# Designing a nanobody against GFA

The target is GFA, a putative glutathione-dependent formaldehyde-activating enzyme from Betaproteobacteria.

Target sequence: MLTGGCLCGAVRYRFTGTPSRVSYCHCSQCRRFTGAPVFAAALVARETLVVEGEPREYRSSRHGIRQFCGTCGSSLFFAFDTRADQIEILLGTLDDAADVVPTFHGFDAARIPWFDVKDDLPRHAAMP

Starting nanobody, numbered sequentially along the chain: EVQLVESGGGQVETGGSLRLSCQASGSTDLIDMMAWFRQRPGKEREFVATINLDSDFATYGSSVKGRFTISRDNAKSTVYLQMNSLKPEDTAVYYCYAELSYSQSWGQGTQVTVSS

The predicted pose of the binder on its target:
Amino acid sequence: MLTGGCLCGAVRYRFTGTPSRVSYCHCSQCRRFTGAPVFAAALVARETLVVEGEPREYRSSRHGIRQFCGTCGSSLFFAFDTRADQIEILLGTLDDAADVVPTFHGFDAARIPWFDVKDDLPRHAAMP
Amino acid sequence: EVQLVESGGGQVETGGSLRLSCQASGSTDLIDMMAWFRQRPGKEREFVATINLDSDFATYGSSVKGRFTISRDNAKSTVYLQMNSLKPEDTAVYYCYAELSYSQSWGQGTQVTVSS
Repeated sequence: MLTGGCLCGAVRYRFTGTPSRVSYCHCSQCRRFTGAPVFAAALVARETLVVEGEPREYRSSRHGIRQFCGTCGSSLFFAFDTRADQIEILLGTLDDAADVVPTFHGFDAARIPWFDVKDDLPRHAAMP
Repeated sequence: EVQLVESGGGQVETGGSLRLSCQASGSTDLIDMMAWFRQRPGKEREFVATINLDSDFATYGSSVKGRFTISRDNAKSTVYLQMNSLKPEDTAVYYCYAELSYSQSWGQGTQVTVSS
């Protein structure tokens, strides 16, 4: 079981099970959502996630919904409304992220050139 | 399932213009975003442009910003790439891309050749 939440503690979560995907995303929407040069998230079954508190929502695309804390602004989740069974948890909001390790880079074609993580992970121009 | 078909490629002189089209078919209401990528000779596929299908907000790769414009016609399930002020380094195969929700579709590509 893993736990996390926003900076101020108004939104807390816990989840069980194993993420089906853990990845970086370099696309401009993800970068703007986090305010960081890269987005990193774990894709989990929504039924395994319990959220306490009320994150705010922003519809960033036709089907994409980004959730964040309305009090402190922390970016917390991403989901497609066309896949209500799944949700992504931003790794930076985990209490302990040490063992939740990305396995690939998505949208590497949109990566900021000065930001280049030194790893041997697969890099995809868009999502694999 | 979504299928993408590009058209509008061809040969053009430096400084010229071309307009690419990408028509989507199938479950097009499930498409979340569409984009153009390109692959120049000997290079990896690179990002060119993307557009939000509801708001028209668009972003561009740095090498094409100010010269290329992406647009959409949702009634035709089509996105366009207007390419102006073309340069020899724009010579590439241009690919249409669509992302649904945790699945993706690529077109077969259309060749653009810019001569000196």

All complexes here are computer models, and every binding outcome is predicted from them rather than measured.

## 1. What does Ser55→Asp do in CDR2?

It brings a large predicted loss. Neither side chain holds a lasting contact with GFA, but the surrounding loop changes its grip: the binder's Asp54 loses its salt bridge to target Arg62, and the binder's Asn52 loses a hydrogen bond to the backbone of target Ser60. A second negative charge beside Asp54 may unsettle the loop. The starting design stays.

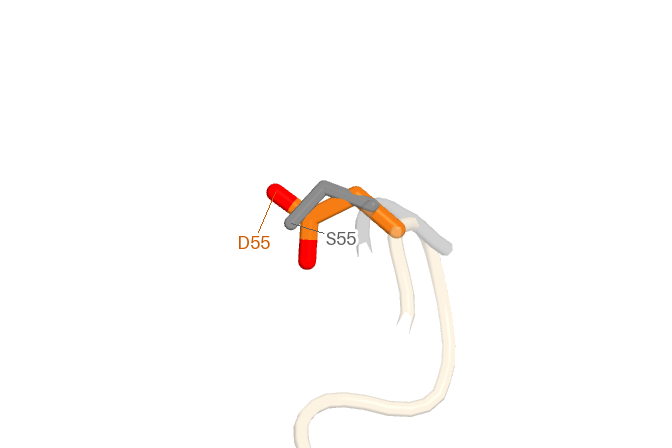
Ser55→Asp, with no target residue near enough to draw; close-ups show the old side chain in gray, the new in orange and target residues in blue. These views use one predicted model apiece and draw its polar contacts as dashes; the text counts only contacts that most of the models share.

## 2. How do Leu100→Ile and Tyr102→Trp fare together?

This CDR3 mutant ranks far lower and is dropped. Leu100 only grazes target Phe80, and isoleucine loses that touch. Tyr102 nestles among the target's Arg21, Leu43, Phe80, Arg83 and Gln86 and hydrogen-bonds to its Glu88. Tryptophan fills the same site and reaches target Ala79, but lacks the hydrogen bond. These modest changes do not reveal which substitution is responsible.

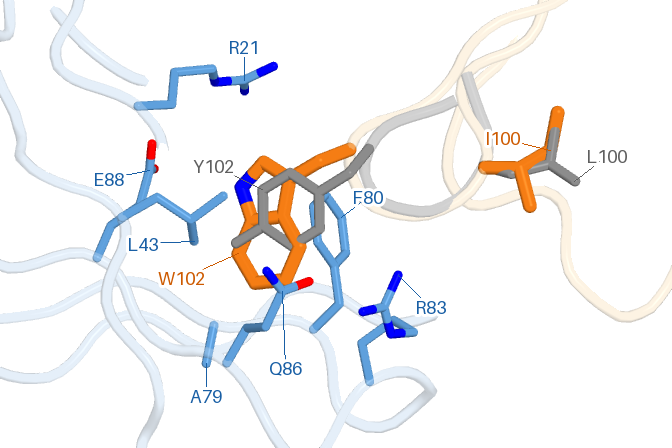
Leu100→Ile and Tyr102→Trp, with target Arg21, Leu43, Phe80 and Glu88.

## 3. What happens with Leu30→His in CDR1?

The predicted effect is negative, so leucine stays. It lightly brushes target His63 and Thr82, while histidine brushes only His63. Elsewhere, the binder's Ile31 gains a backbone hydrogen bond to target Arg62, and the binder's Asp54 loses its salt bridge there. The faint contacts at position 30 itself explain little.

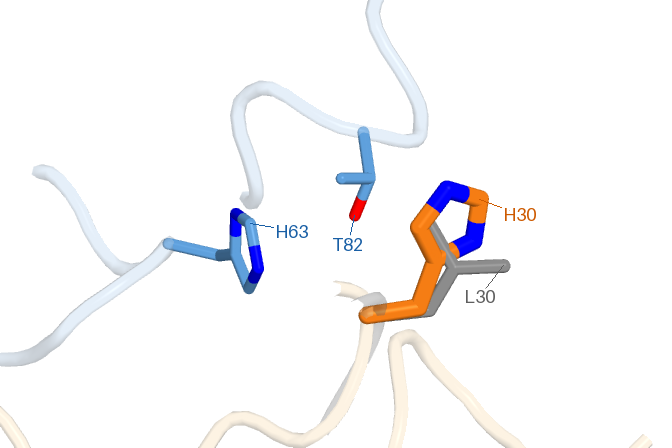
Leu30→His beside target His63 and Thr82.

## 4. What about Tyr102→Trp with Gln104→Gly?

The pair comes out ahead in the prediction and becomes the best design so far. Here Trp102 hydrogen-bonds to target Glu88, uses its backbone to bond with target Arg21, and extends its contacts to the target's Ala79 and Ile87. Glycine largely gives up Gln104's hold on target Met127 and Pro128, while the binder's Tyr97 gains a hydrogen bond to the Met127 backbone.

Glycine's flexibility may help CDR3 seat the larger ring. Since Trp102 also appears in mutant 2, its value seems to depend on its neighbors.

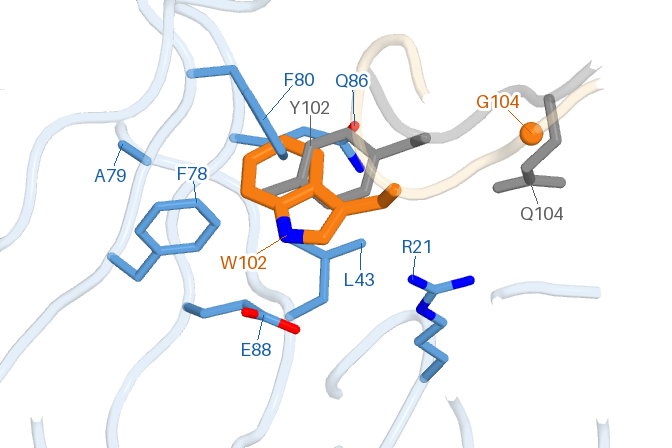
Tyr102→Trp and Gln104→Gly, with target Arg21, Leu43, Ala79, Phe80 and Glu88.

## 5. How does the design respond to Leu30→Glu and Ala58→Ile?

The result is a predicted gain, and both substitutions carry forward. Glutamate gives up leucine's contact with target Thr82 and only skims target His63, while position 58 in CDR2 has no stable contact before or after.

The new interactions arise elsewhere in CDR2: Asn52 hydrogen-bonds to target Gln29, and Phe57 settles against target Ser28 and Gln29. Branched isoleucine may help position its neighbor, though neither substitution is tested alone.

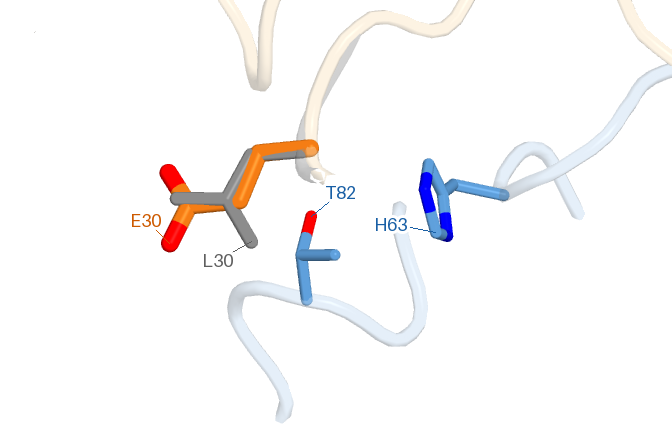
Leu30→Glu near target His63 and Thr82.

## 6. Does Leu53→Met make a difference?

The prediction is essentially level, so Leu53 remains. Both residues in this CDR2 position lie against target Arg62 and form a backbone-to-backbone hydrogen bond with it. That bond needs no particular side chain, and either hydrophobic group can plausibly cover the arginine's hydrocarbon stem.

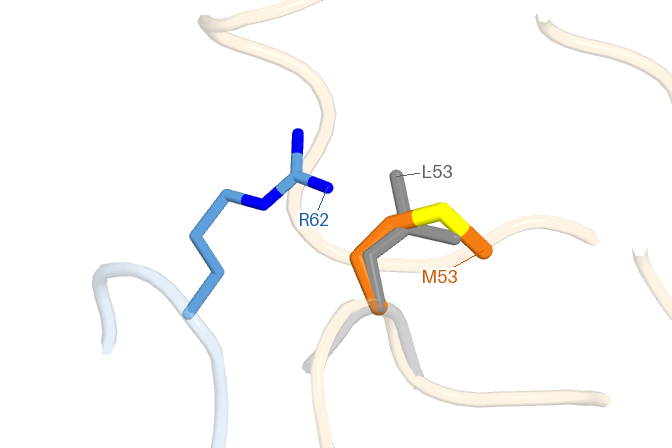
Leu53→Met next to target Arg62.

## 7. What comes of Glu99→Val in CDR3?

It is predicted to be advantageous and joins the best design so far. Glutamate rests against target Phe107, which valine only just reaches. The binder's Met33 moves from Phe107 to target Gln29 and Ser61, and its Ser101 loses a hydrogen bond to target Thr82.

Added contact does not readily explain the gain. More likely, it helps to remove a charge from beside a nonpolar ring, where carboxylate gives up water without finding a partner.

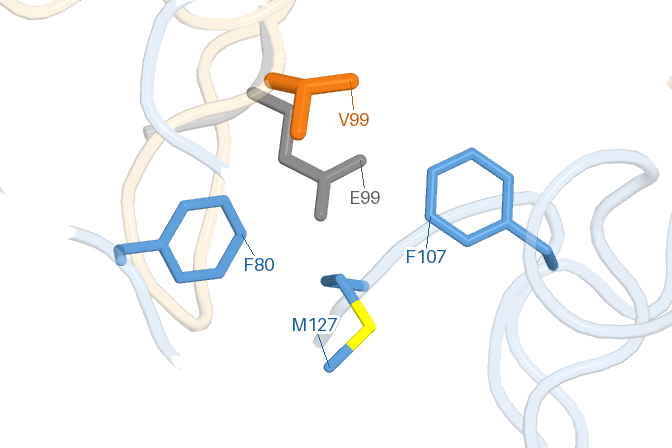
Glu99→Val among target Phe80, Phe107 and Met127.

## 8. How does Ser101→Tyr change things?

The mutant ranks about level and is not adopted. Serine in this CDR3 position already touches target Phe80 and Arg83. Tyrosine keeps both and adds a hydrogen bond to Arg83, but the binder's Trp102 trades its Arg83 contact for one with target Arg21. The ring seems mostly to redistribute contacts between neighbors.

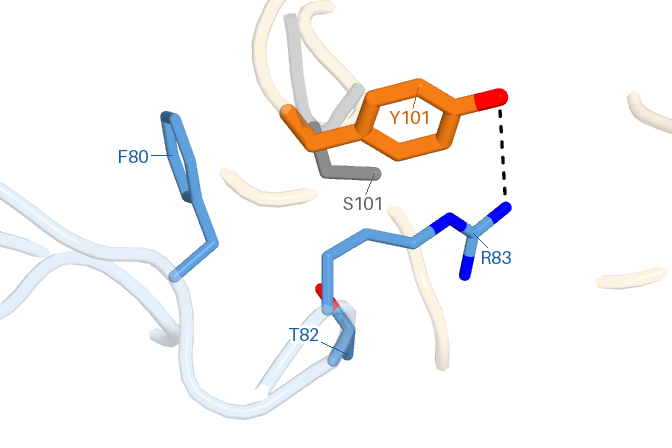
Ser101→Tyr with target Phe80, Thr82 and Arg83.

## 9. Where do Asp54→Tyr and Tyr97→Ala lead?

They lead to a large predicted loss, and neither is kept. Tyr54 spreads across target Arg59, Ser61 and Arg62 but cannot form aspartate's salt bridge. In CDR3, Tyr97 lies against target Phe107 and Ala126 and hydrogen-bonds to the backbone of target Met127, all of which alanine forfeits. Losing that ring is a plausible cause, but the pair does not isolate it.

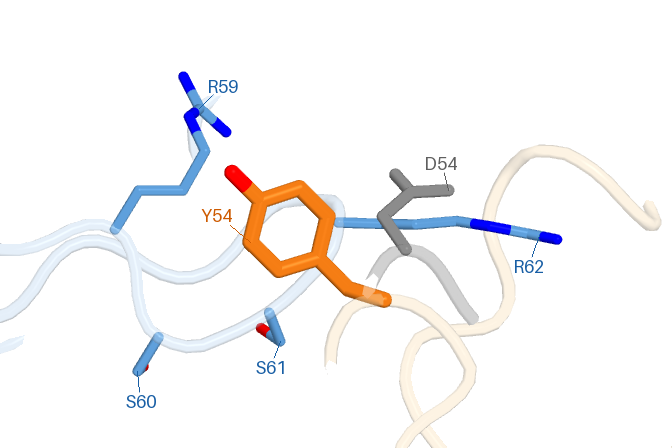
Asp54→Tyr alongside target Arg59, Ser60, Ser61 and Arg62.

## 10. What is the effect of Leu100→Ile with Trp102→Tyr?

The combination is predicted to be tolerated, without displacing the best design so far. Isoleucine again loses leucine's faint touch on target Phe80. Tyrosine gives up target Phe78 and Ala79, but stays against the target's Leu43, Phe80, Arg83 and Glu88 and hydrogen-bonds to the backbone of its Phe80 and Gln86. Polar bonds may make up for the smaller ring, so either aromatic residue can apparently serve.

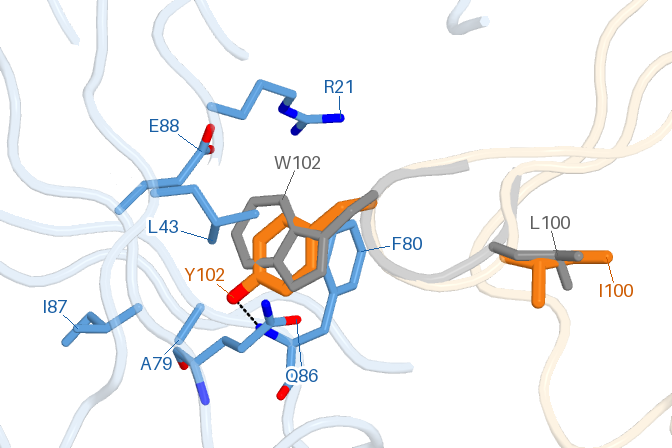
Leu100→Ile and Trp102→Tyr, with target Arg21, Leu43, Phe80, Gln86 and Glu88.

## 11. How do Glu30→Leu and Asp32→Ser play out in CDR1?

There is no clear predicted change, so Glu30 and Asp32 stay. Aspartate hydrogen-bonds to target Ser61 and the target backbone from Arg62 to Gly64, a loop that serine merely skims. Leucine, meanwhile, regains its contact with target Thr82. The substitutions may offset each other, or Asp32's network may matter less than it appears to; the contacts cannot settle this.

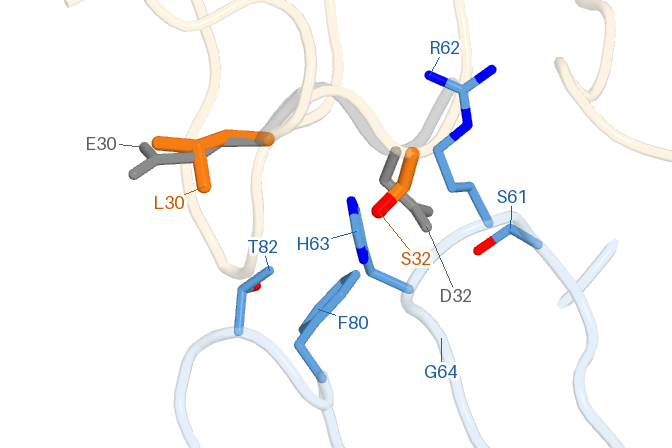
Glu30→Leu and Asp32→Ser, with target Ser61, Arg62, His63, Gly64 and Thr82.

## 12. What follows from Phe57→Tyr and Tyr97→His?

The prediction hardly moves, and the pair is set aside. Tyr57 keeps phenylalanine's contacts with target Gln29 and Arg32 and adds hydrogen bonds to target Ser28 and Arg32. His97 loses target Phe107 but retains the contact with target Ala126 and the bond to the backbone of target Met127. The binder's Met33 and Val99 now touch Phe107, perhaps covering for the smaller ring.

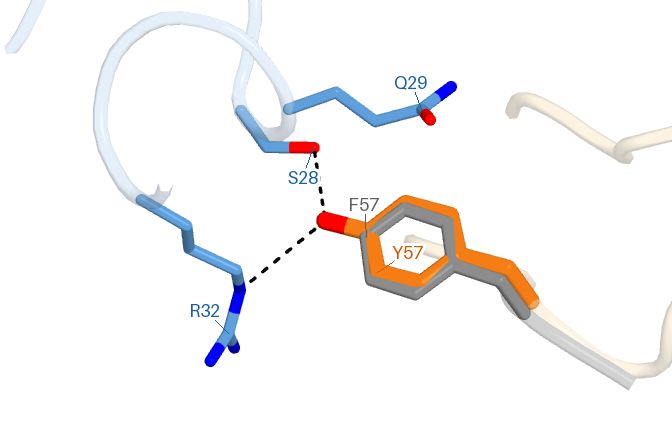
Phe57→Tyr beside target Ser28, Gln29 and Arg32.

## 13. How does Tyr97→Glu fare alone?

It is predicted to be severely damaging, so tyrosine stays. Glutamate still touches target Ala126 but loses target Phe107 and the hydrogen bond to target Met127. A charged carboxylate cannot donate a hydrogen bond and is poorly suited to this nonpolar patch. Together with the alanine and histidine mutants, this suggests that position 97 needs a ring able to bond to the target backbone.

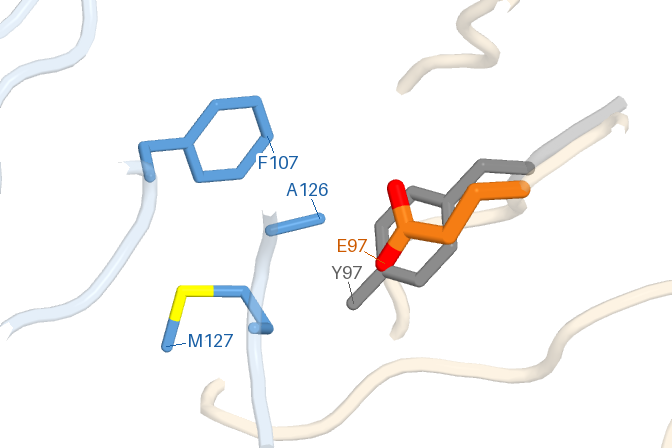
Tyr97→Glu with target Phe107, Ala126 and Met127.

## 14. What does Asp54→Asn change?

The predicted effect is neutral, and aspartate is retained. Asparagine loses the salt bridge to target Arg62 but hydrogen-bonds to the backbone of target Ser61 and Arg62. The binder's Thr28 and Ile31 also gain backbone hydrogen bonds to Arg62. The charge pair thus looks replaceable, which makes its loss alone an unlikely explanation for mutants 1, 3 and 9.

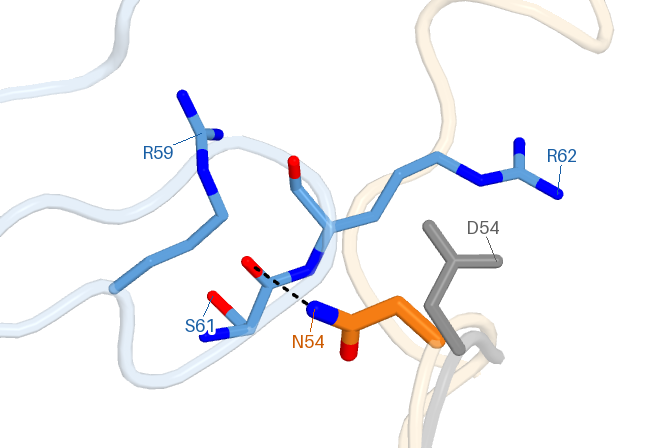
Asp54→Asn near target Arg59, Ser61 and Arg62.

## 15. What happens with Phe57→Leu?

This mutant ranks about the same, leaving Phe57 in place. Leucine keeps the contact with target Gln29 but no longer reaches target Arg32, and the binder's Thr59 slips away from target Ser28. Phenylalanine, tyrosine and leucine all touch Gln29, so covering that residue may be enough.

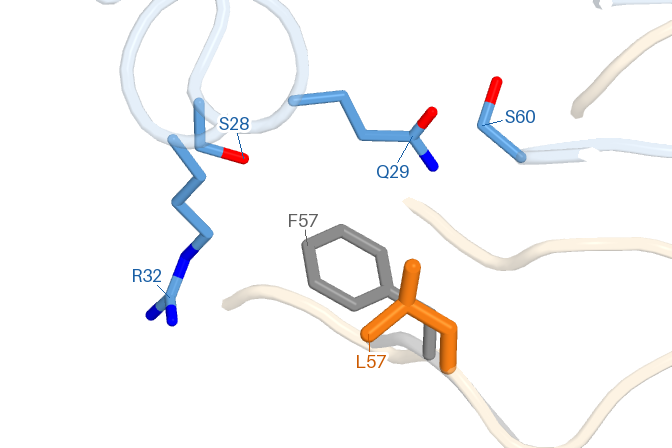
Phe57→Leu with target Ser28, Gln29, Arg32 and Ser60.

## 16. What do Thr28→Arg and Ser101→Phe do together?

They give neither a predicted gain nor a loss, and are not kept. In CDR1, arginine only brushes target Arg62, as threonine does, so the like charges probably stay apart. Phe101 touches target Phe80 and Arg83 just as serine does, while the binder's Trp102 loses Arg83. As with tyrosine, a ring at 101 seems to compete with its neighbor.

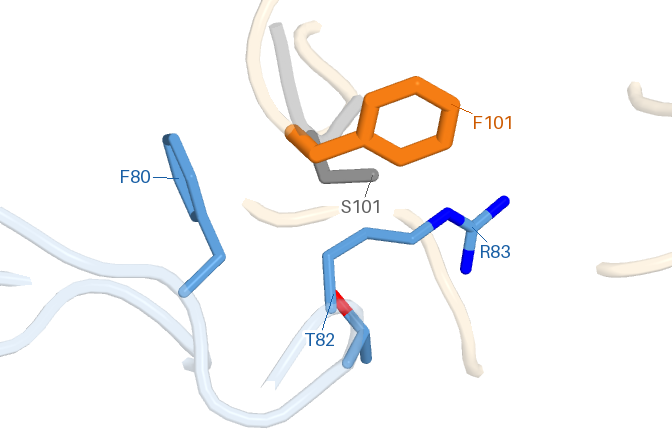
Ser101→Phe with target Phe80, Thr82 and Arg83.

## What this target wants from a binder

The overall best is mutant 7, which carries Leu30→Glu, Ala58→Ile, Glu99→Val, Tyr102→Trp and Gln104→Gly. It ranks far higher than the start in the prediction, with a confidently modeled interface.

Final sequence: EVQLVESGGGQVETGGSLRLSCQASGSTDEIDMMAWFRQRPGKEREFVATINLDSDFITYGSSVKGRFTISRDNAKSTVYLQMNSLKPEDTAVYYCYAVLSWSGSWGQGTQVTVSS

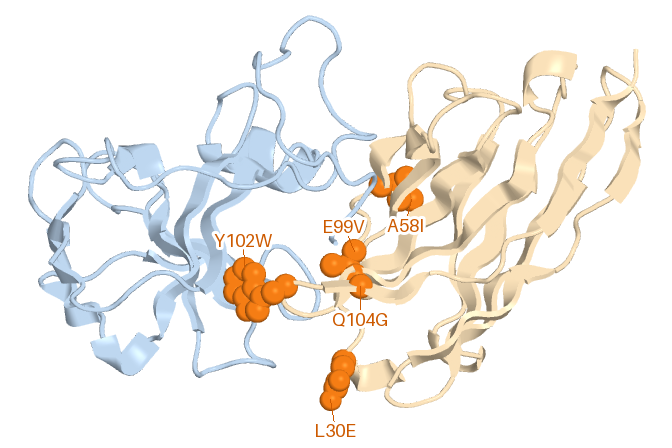
The final complex, with the target in pale blue, the binder in pale orange and side chains that differ from the start as orange spheres.

Around the target's Phe107 and Ala126, the predictions favor nonpolar surface and a ring that can donate a hydrogen bond: Tyr97, or possibly histidine, with uncharged Val99 nearby. The binder's framework residues Phe37, Phe47 and Trp106 extend this patch, though none is varied here. Against target Leu43, Phe80 and Glu88, the models place an aromatic residue at binder position 102, either tryptophan or tyrosine, with Gly104 present in the best design.

The target's Ser61 to Gly64 loop is held by the binder's Asp32, a hydrophobic residue at 53, and aspartate or asparagine at 54. Target Gln29 meets the binder's Asn52 and a hydrophobic or aromatic residue at 57. Extra bulk at binder position 101 brings no predicted benefit.

In the binder, the predictions argue against glutamate at 97 or 99, aspartate at 55 and histidine at 30. They also disfavor Tyr54 paired with Ala97, and Ile100 paired with Trp102 while Gln104 remains. Overall, they favor keeping acidic side chains away from the target's Phe107 patch over simply adding contacts.